Side-chain swaps in a minibinder for a NIPSNAP domain-containing protein

The binder covers a patch of helices and neighbouring strands on a NIPSNAP domain-containing protein from Sinomonas. This surface mixes nonpolar and aromatic side chains with polar and positively charged ones. Every structure and outcome here is computed, and none is measured in an assay.

Target sequence, possibly one domain of the protein: MYRLRAVCIVQYGKFREFAGLAKRISDVCEAKGWAKPRLLVPTAGANNEAVLEFEYPDLATLEAENRSQMTDPEFMGPYRESAAYIYPQTARTEIYEDAFDIA

Starting binder, 79 residues: SRITAREMAERVKERFEEGNLEAAFSAGLLFPQLFSNYFFGNEKALKVFDEFAEAVKEERDDVEEKLKAYIDLIEELVS

In silico complex, binder last:
């Protein structure tokens, strides 16, 4: 299982607008049959941090869906609009793999 | 483990120079997802990216020219 985390700091007072864009991304992903993200915020940690997390069964699925997303205006619209509600230099993406089954 | 923006830009270019166009397209399209800080609020970068992405999606005859322009952009961004 792979987890892509898009992390940023949301501008003070702009979380509702940012969450609206995250909802639009989630709705596009659901409609297109892509991995649907979760929006995470810290209960303890950096103020105004937001994380949009996607889960994939393998890297091939991640890469194929990314290629479709980055060429889709319905996905790219909210992506571009988010610049108005975040601090752009704080944006980073991390990809994790589940190390092994510990359950 | 962690690839830098410079290393990823080099990978896009290497795949292109090797003639592995599909791999270069995929890596180039992944770059703004991994290193989105270079693109947020950067209209010049987004325009060059959009022309590349459209050329890939539409299978345009000028896709290699658009990829070359995009490679030059991301090399400039990471320099």
């Amino acid at each position: 299982m792979y987890r892509l985390r898009a992390v940023c700091i949301v501008q003070y007072g702009k979380f509702r607008e940012f969450a609206g864009l995250a909802k639009r991304i989630s709705d596009v992903c659901e409609a297109k049959g892509w991995a649907k993200p979760r929006l995470l915020v810290p209960t303890a940690g950096a103020n105004n941090e937001a994380v949009l997390e996607f889960e994939y069964p393998d890297l091939a699925t991640l890469e194929a869906e990314n290629r479709s997303q980055m060429t889709d205006p319905e996905f790219m619209g909210p992506y571009r609009e988010s610049a108005a509600y975040i601090y752009p230099q704080t944006a980073r993406t991390e990809i994790y793999e589940d190390a092994f089954d510990i359950a | 483990s962690r690839i830098t923006a410079r290393e990823m830009a080099e990978r896009v270019k290497e795949r292109f120079e090797e003639g592995n166009l599909e791999a270069a397209f995929s890596a180039g399209l992944l770059f703004p997802q991994l290193f989105s800080n270079y693109f947020f609020g950067n209209e010049k970068a987004l325009k060059v990216f959009d022309e590349f992405a459209e050329a890939v999606k539409e299978e345009r005859d000028d896709v290699e020219e658009k990829l070359k322009a995009y490679i030059d952009l991301i090399e400039e961004l990471v320099s």

The helical part of the patch includes target N66, R67, M70, T71, Y79 and R80, while the strands contribute T93 and I95. The binder meets it with helix 2, helix 3 and the loop between them. Each mutant carries a swap in the binder and is compared with the baseline, the best design so far, which is initially the starting sequence.

Mutant 1. What does L46->D do in helix 3? Prediction: the mutant ranks about level with the baseline. The leucine packs against target R80, and the aspartate keeps that contact while adding a salt bridge. Elsewhere, binder S36 loses its contact with target Y79. Pairing opposite charges brings no net benefit in this case, and the baseline stays.

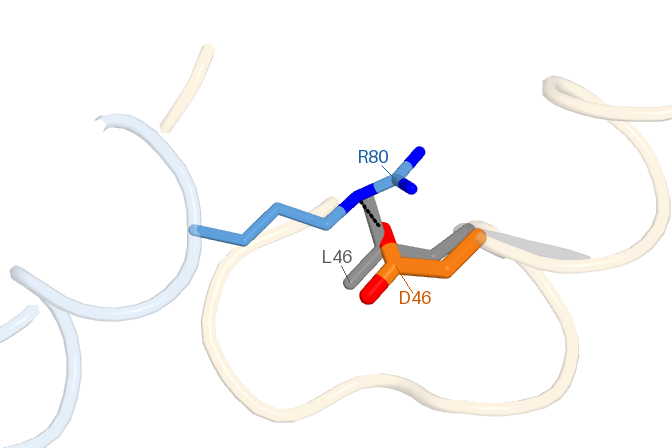
L46->D beside target R80, with the old side chain in gray, the new one in orange and the target in blue. These views use one predicted model apiece and draw its polar contacts as dashes; the text goes by what most predictions agree on, which may be fewer bonds.

Mutant 2. How does L29->Y fare in helix 2? Prediction: affinity falls sharply. The leucine lies against target R67, M70 and T71, and its backbone hydrogen-bonds to N66. With tyrosine, the complex cannot be modelled reliably, so there are no new contacts to interpret. The hydroxyl at the ring's tip may be hard to accommodate here, but that is a guess. The swap is dropped.

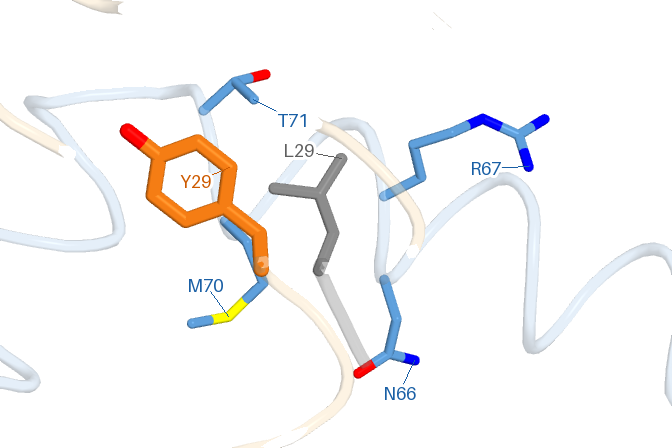
L29->Y with target N66, R67, M70 and T71.

Mutant 3. What follows from D50->Y in helix 3? Prediction: the mutant ranks far lower. The aspartate forms a salt bridge with target R80, whereas the tyrosine rests against M76 and R80 with no charge to offer. The added packing appears to be a poor substitute for the ion pair, so the binder keeps D50.

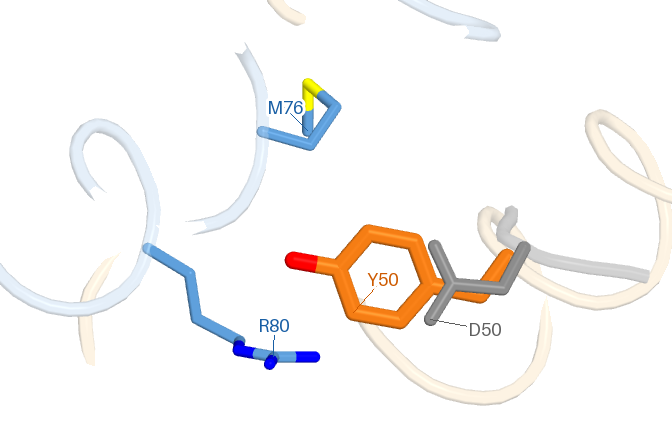
D50->Y with target M76 and R80.

Mutant 4. What is the effect of P32->Y in helix 2? Prediction: affinity rises. The proline touches target M70 and makes a backbone hydrogen bond to Y79. Tyrosine gives up that bond but packs against M70, M76 and Y79 and hydrogen-bonds to R80. A large ring with a polar tip plausibly suits this spot, where methionines and an aromatic side chain lie beside an arginine. Nearby contacts shift too: binder F25 now meets target R67, while binder S36 and F40 lose contact with target Y79 and I86, respectively. This mutant becomes the baseline.

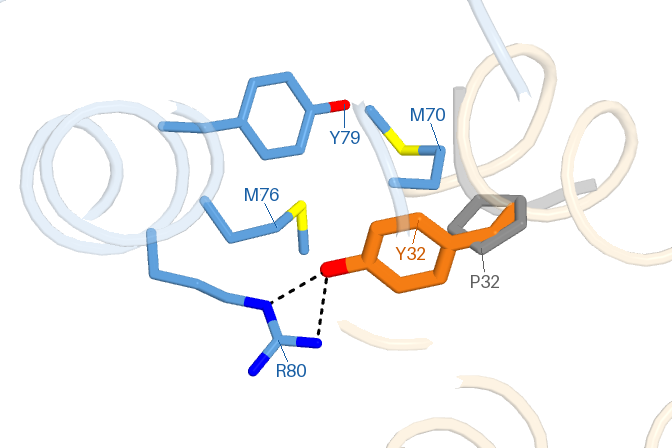
P32->Y among target M70, M76, Y79 and R80.

Mutant 5. How does the binder respond to F25->Y in helix 2? Prediction: affinity is essentially unchanged. The phenylalanine packs against target R67, which the tyrosine only grazes. A backbone hydrogen bond to target N66 also moves from binder L30 to L29. Close packing at position 25 seems to matter little, and the baseline keeps F25.

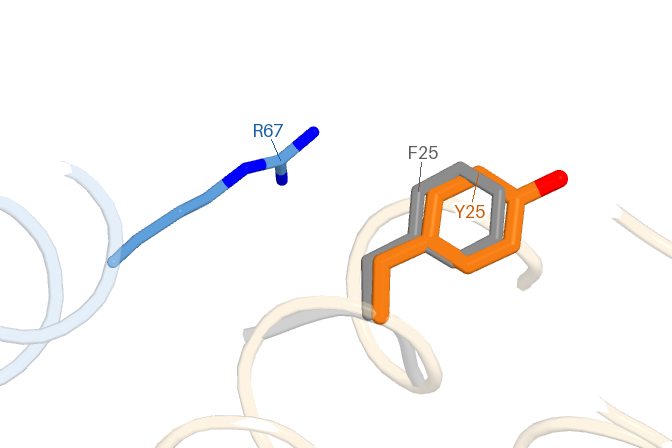
F25->Y beside target R67.

Mutant 6. What does F40->L do in the loop after helix 2? Prediction: the ranking hardly moves. The phenylalanine contacts target A83 and P88. Leucine retains P88 alone, while binder N37 picks up a contact with target A91. A smaller nonpolar side chain is apparently adequate here, but it offers no advantage and is not adopted.

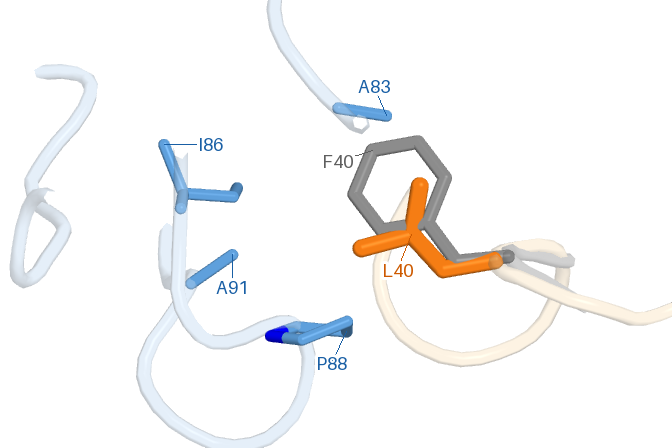
F40->L with target A83, I86, P88 and A91.

Mutant 7. How does L46->E fare in helix 3? Prediction: the mutant ranks higher. In the current baseline the leucine makes only slight contact with target R80, whereas glutamate packs against it and forms a salt bridge. Contacts also appear from binder N37 to target A91, from F40 to I86, and from K57 to the backbone of T71. Aspartate made a salt bridge in mutant 1 without a gain, so charge alone is an incomplete explanation. Glutamate's longer reach or greater helix preference may help, although the two acids were tried on different baselines. E46 joins Y32 in the new baseline.

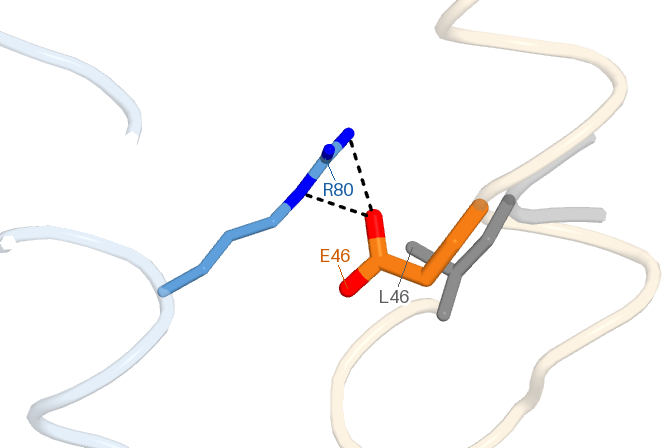
L46->E beside target R80.

Mutant 8. What follows from F49->L in helix 3? Prediction: affinity falls. The phenylalanine only brushes target M70, M76 and R80, and leucine still brushes the last two. Among the shifts elsewhere, binder Y32 loses its hydrogen bond to target R80, and binder L29 loses contact with target T71. The ring of F49 may therefore work indirectly, holding other binder side chains in position. The baseline keeps it.

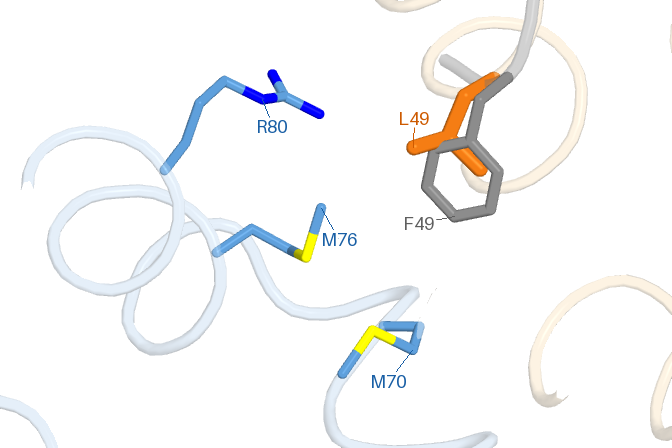
F49->L near target M70, M76 and R80.

Mutant 9. What is the effect of L29->V in helix 2? Prediction: the mutant ranks far below the baseline. Leucine spans target R67, M70 and T71, but the shorter valine reaches only R67 and M70. Binder L30 and Q33 also lose their hydrogen bonds to target N66. New contacts from binder Q33 to target Y79 and from binder A53 to target T71 do not make up the difference. Valine probably underfills the site, and its branching near the backbone is less favorable in a helix. L29 stays.

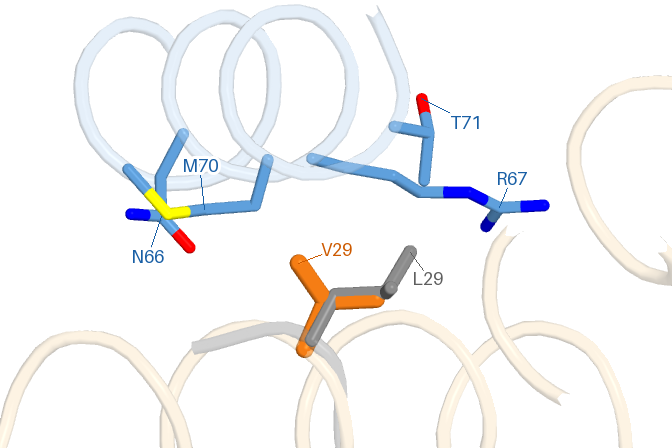
L29->V with target N66, R67, M70 and T71.

Mutant 10. How does the binder respond to Q33->R in helix 2? Prediction: affinity rises. The glutamine packs against target L4, N66 and M70, hydrogen-bonds to N66, and makes a backbone hydrogen bond to T93. Arginine keeps all of this, extends the packing to F75 and Y79, and adds a hydrogen bond to Q69. Its long chain and flat, charged tip likely suit a site with both aromatic walls and polar partners. Although binder N37 and F40 lose contact with target A91 and I86, respectively, R33 enters the baseline alongside Y32 and E46.

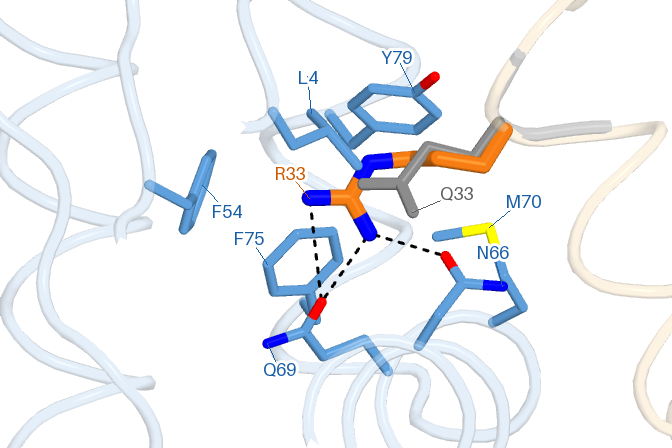
Q33->R among target L4, F54, N66, Q69, M70, F75 and Y79.

Mutant 11. What does R33->A do in helix 2? Prediction: the mutant ranks lower. Of the arginine's contacts, alanine retains just the packing against target M70 and the backbone hydrogen bond to T93. It cannot reach L4, F75 or Y79, or bond to N66 and Q69. Binder N37 and F40 regain some contacts, but not enough to compensate. This supports the view that the long side chain itself contributes, and R33 is kept.

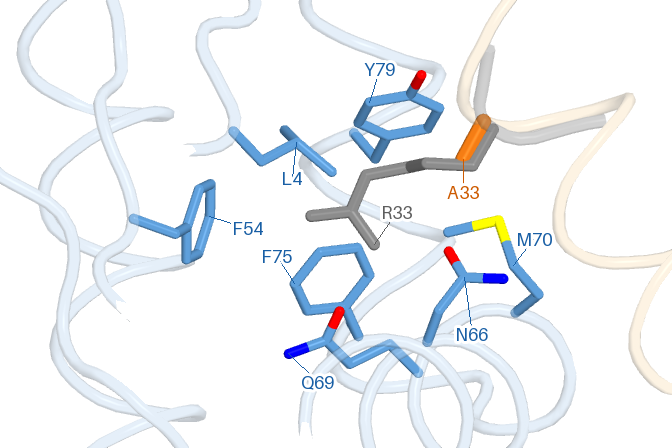
R33->A among target L4, F54, N66, Q69, M70, F75 and Y79.

Mutant 12. How does L30->E fare in helix 2? Prediction: affinity falls. The leucine sits in light contact with target L62 and N66, while glutamate puts a negative charge close to target E63. Repulsion is the likely cause, and it may disturb the helix's fit: binder E22 and L29 lose backbone hydrogen bonds to target R67 and N66, respectively, and binder F25 stops packing against R67. The baseline is unchanged.

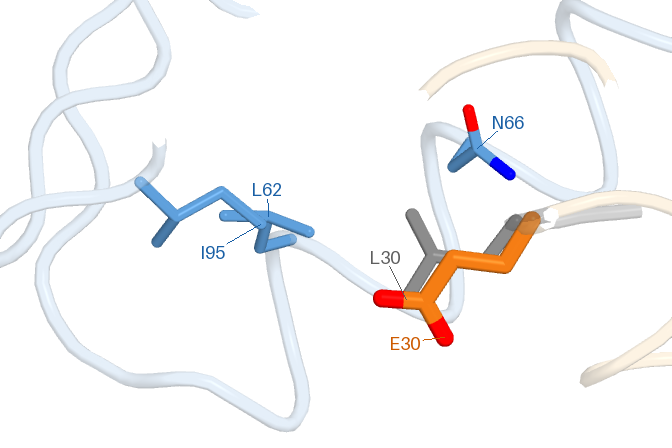
L30->E near target L62, N66 and I95.

Mutant 13. What follows from K57->Y in helix 3? Prediction: the mutant ranks below the baseline. Lysine and tyrosine both pack against target T71, and binder F40 even gains contacts with target I86 and A91. The contacts do not explain the decline. K57 remains in place.

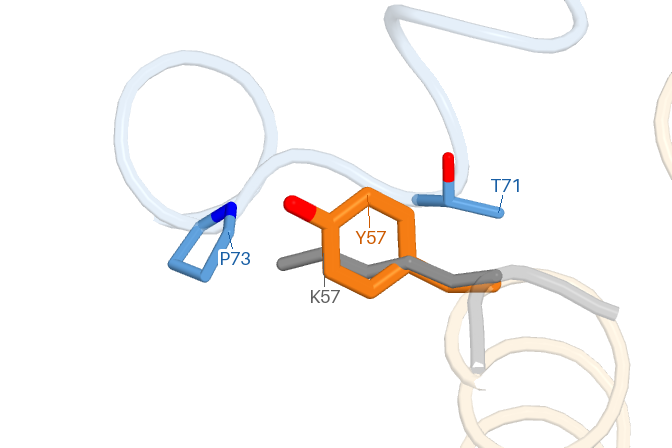
K57->Y near target T71 and P73.

Mutant 14. What is the effect of L34->I in helix 2? Prediction: affinity holds about steady. Leucine packs against target T93 and I95 on the strand, while isoleucine touches I95 alone. Binder E22 also loses its backbone hydrogen bond to target R67. A similarly sized nonpolar side chain seems to serve equally well, and the baseline stays as it is.

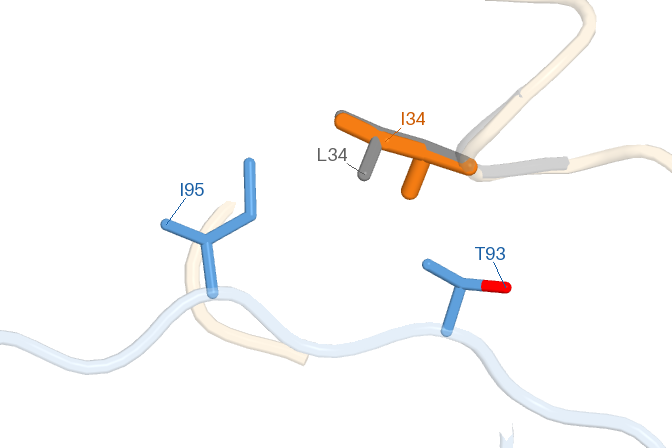
L34->I beside target T93 and I95.

Mutant 15. How does the binder respond to S1->D at its N-terminus? Prediction: the mutant ranks about the same. Neither serine nor aspartate makes lasting contact with the target, so the added charge presumably has no partner to attract or repel. The swap is not carried forward.

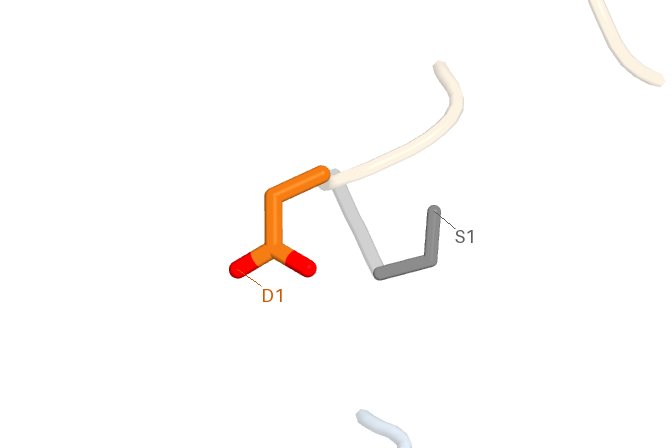
S1->D, with the old binder laid onto the new pose and no target residue close enough to be drawn.

Mutant 16. What does L34->N do in helix 2? Prediction: affinity falls. Leucine's packing against target T93 and I95 dwindles to a faint touch with asparagine. Binder E22 loses its backbone hydrogen bond to target R67, but that also happened with isoleucine at no clear cost. The likelier cause is that a polar amide covers the nonpolar I95 poorly. L34 is retained.

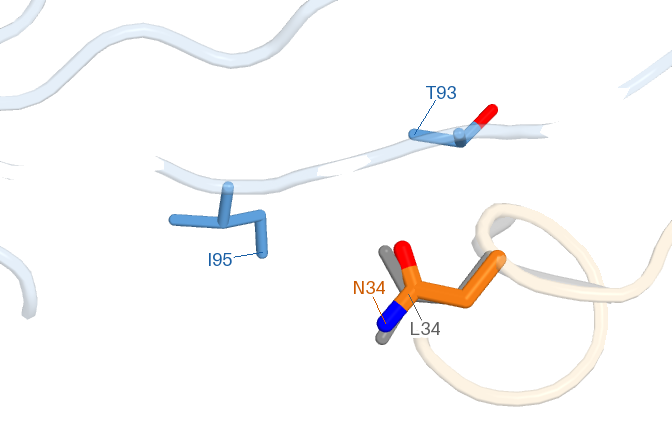
L34->N beside target T93 and I95.

Mutant 17. How does L29->F fare in helix 2? Prediction: the ranking shows no clear change. Phenylalanine reproduces leucine's packing against target R67, M70 and T71 and its backbone hydrogen bond to N66, although binder E22 and S26 lose hydrogen bonds to R67. A ring can evidently fit in this model. That points to the hydroxyl as tyrosine's problem in mutant 2, with the caveat that the baseline was different then. The baseline keeps L29.

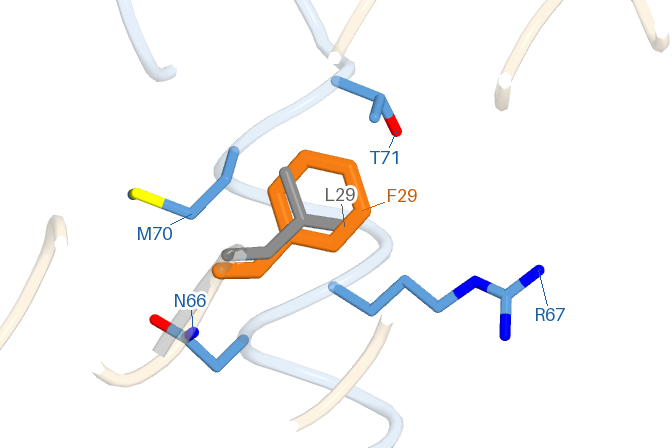
L29->F with target N66, R67, M70 and T71.

The best design overall is mutant 10, which carries P32->Y + Q33->R + L46->E. It ranks far higher than the starting binder, and its interface is modelled with confidence.

Final sequence: SRITAREMAERVKERFEEGNLEAAFSAGLLFYRLFSNYFFGNEKAEKVFDEFAEAVKEERDDVEEKLKAYIDLIEELVS

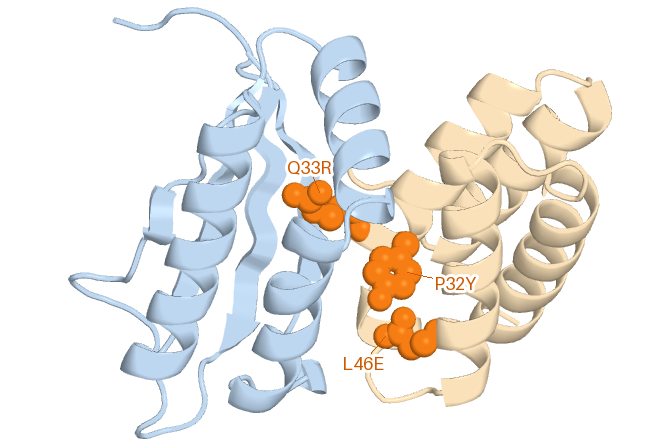
The whole final complex, with the target in pale blue, the binder in pale orange and the side chains that differ from the start as orange spheres.

The predictions favor a binder whose helix 2 fills the surface around target M70. Binder position 29 needs a nonpolar side chain that spans target R67, M70 and T71: leucine or phenylalanine serves, while valine and tyrosine rank far lower. Position 32 favors tyrosine, which lies against target M70, M76 and Y79 and bonds to R80. Position 33 favors arginine, long enough to reach target F75 and Y79 and to bond with N66 and Q69. Position 34 suits leucine or isoleucine against target I95.

On helix 3, the predictions favor glutamate at 46 and aspartate at 50, both paired with target R80, along with phenylalanine at 49 and lysine at 57. Binder positions 1, 25 and 40 tolerate the swaps tried. The changes predicted to weaken binding, and so best avoided, include trading D50 for tyrosine, shrinking R33 or F49, putting a polar amide at 34, and placing an acid at 30 beside target E63.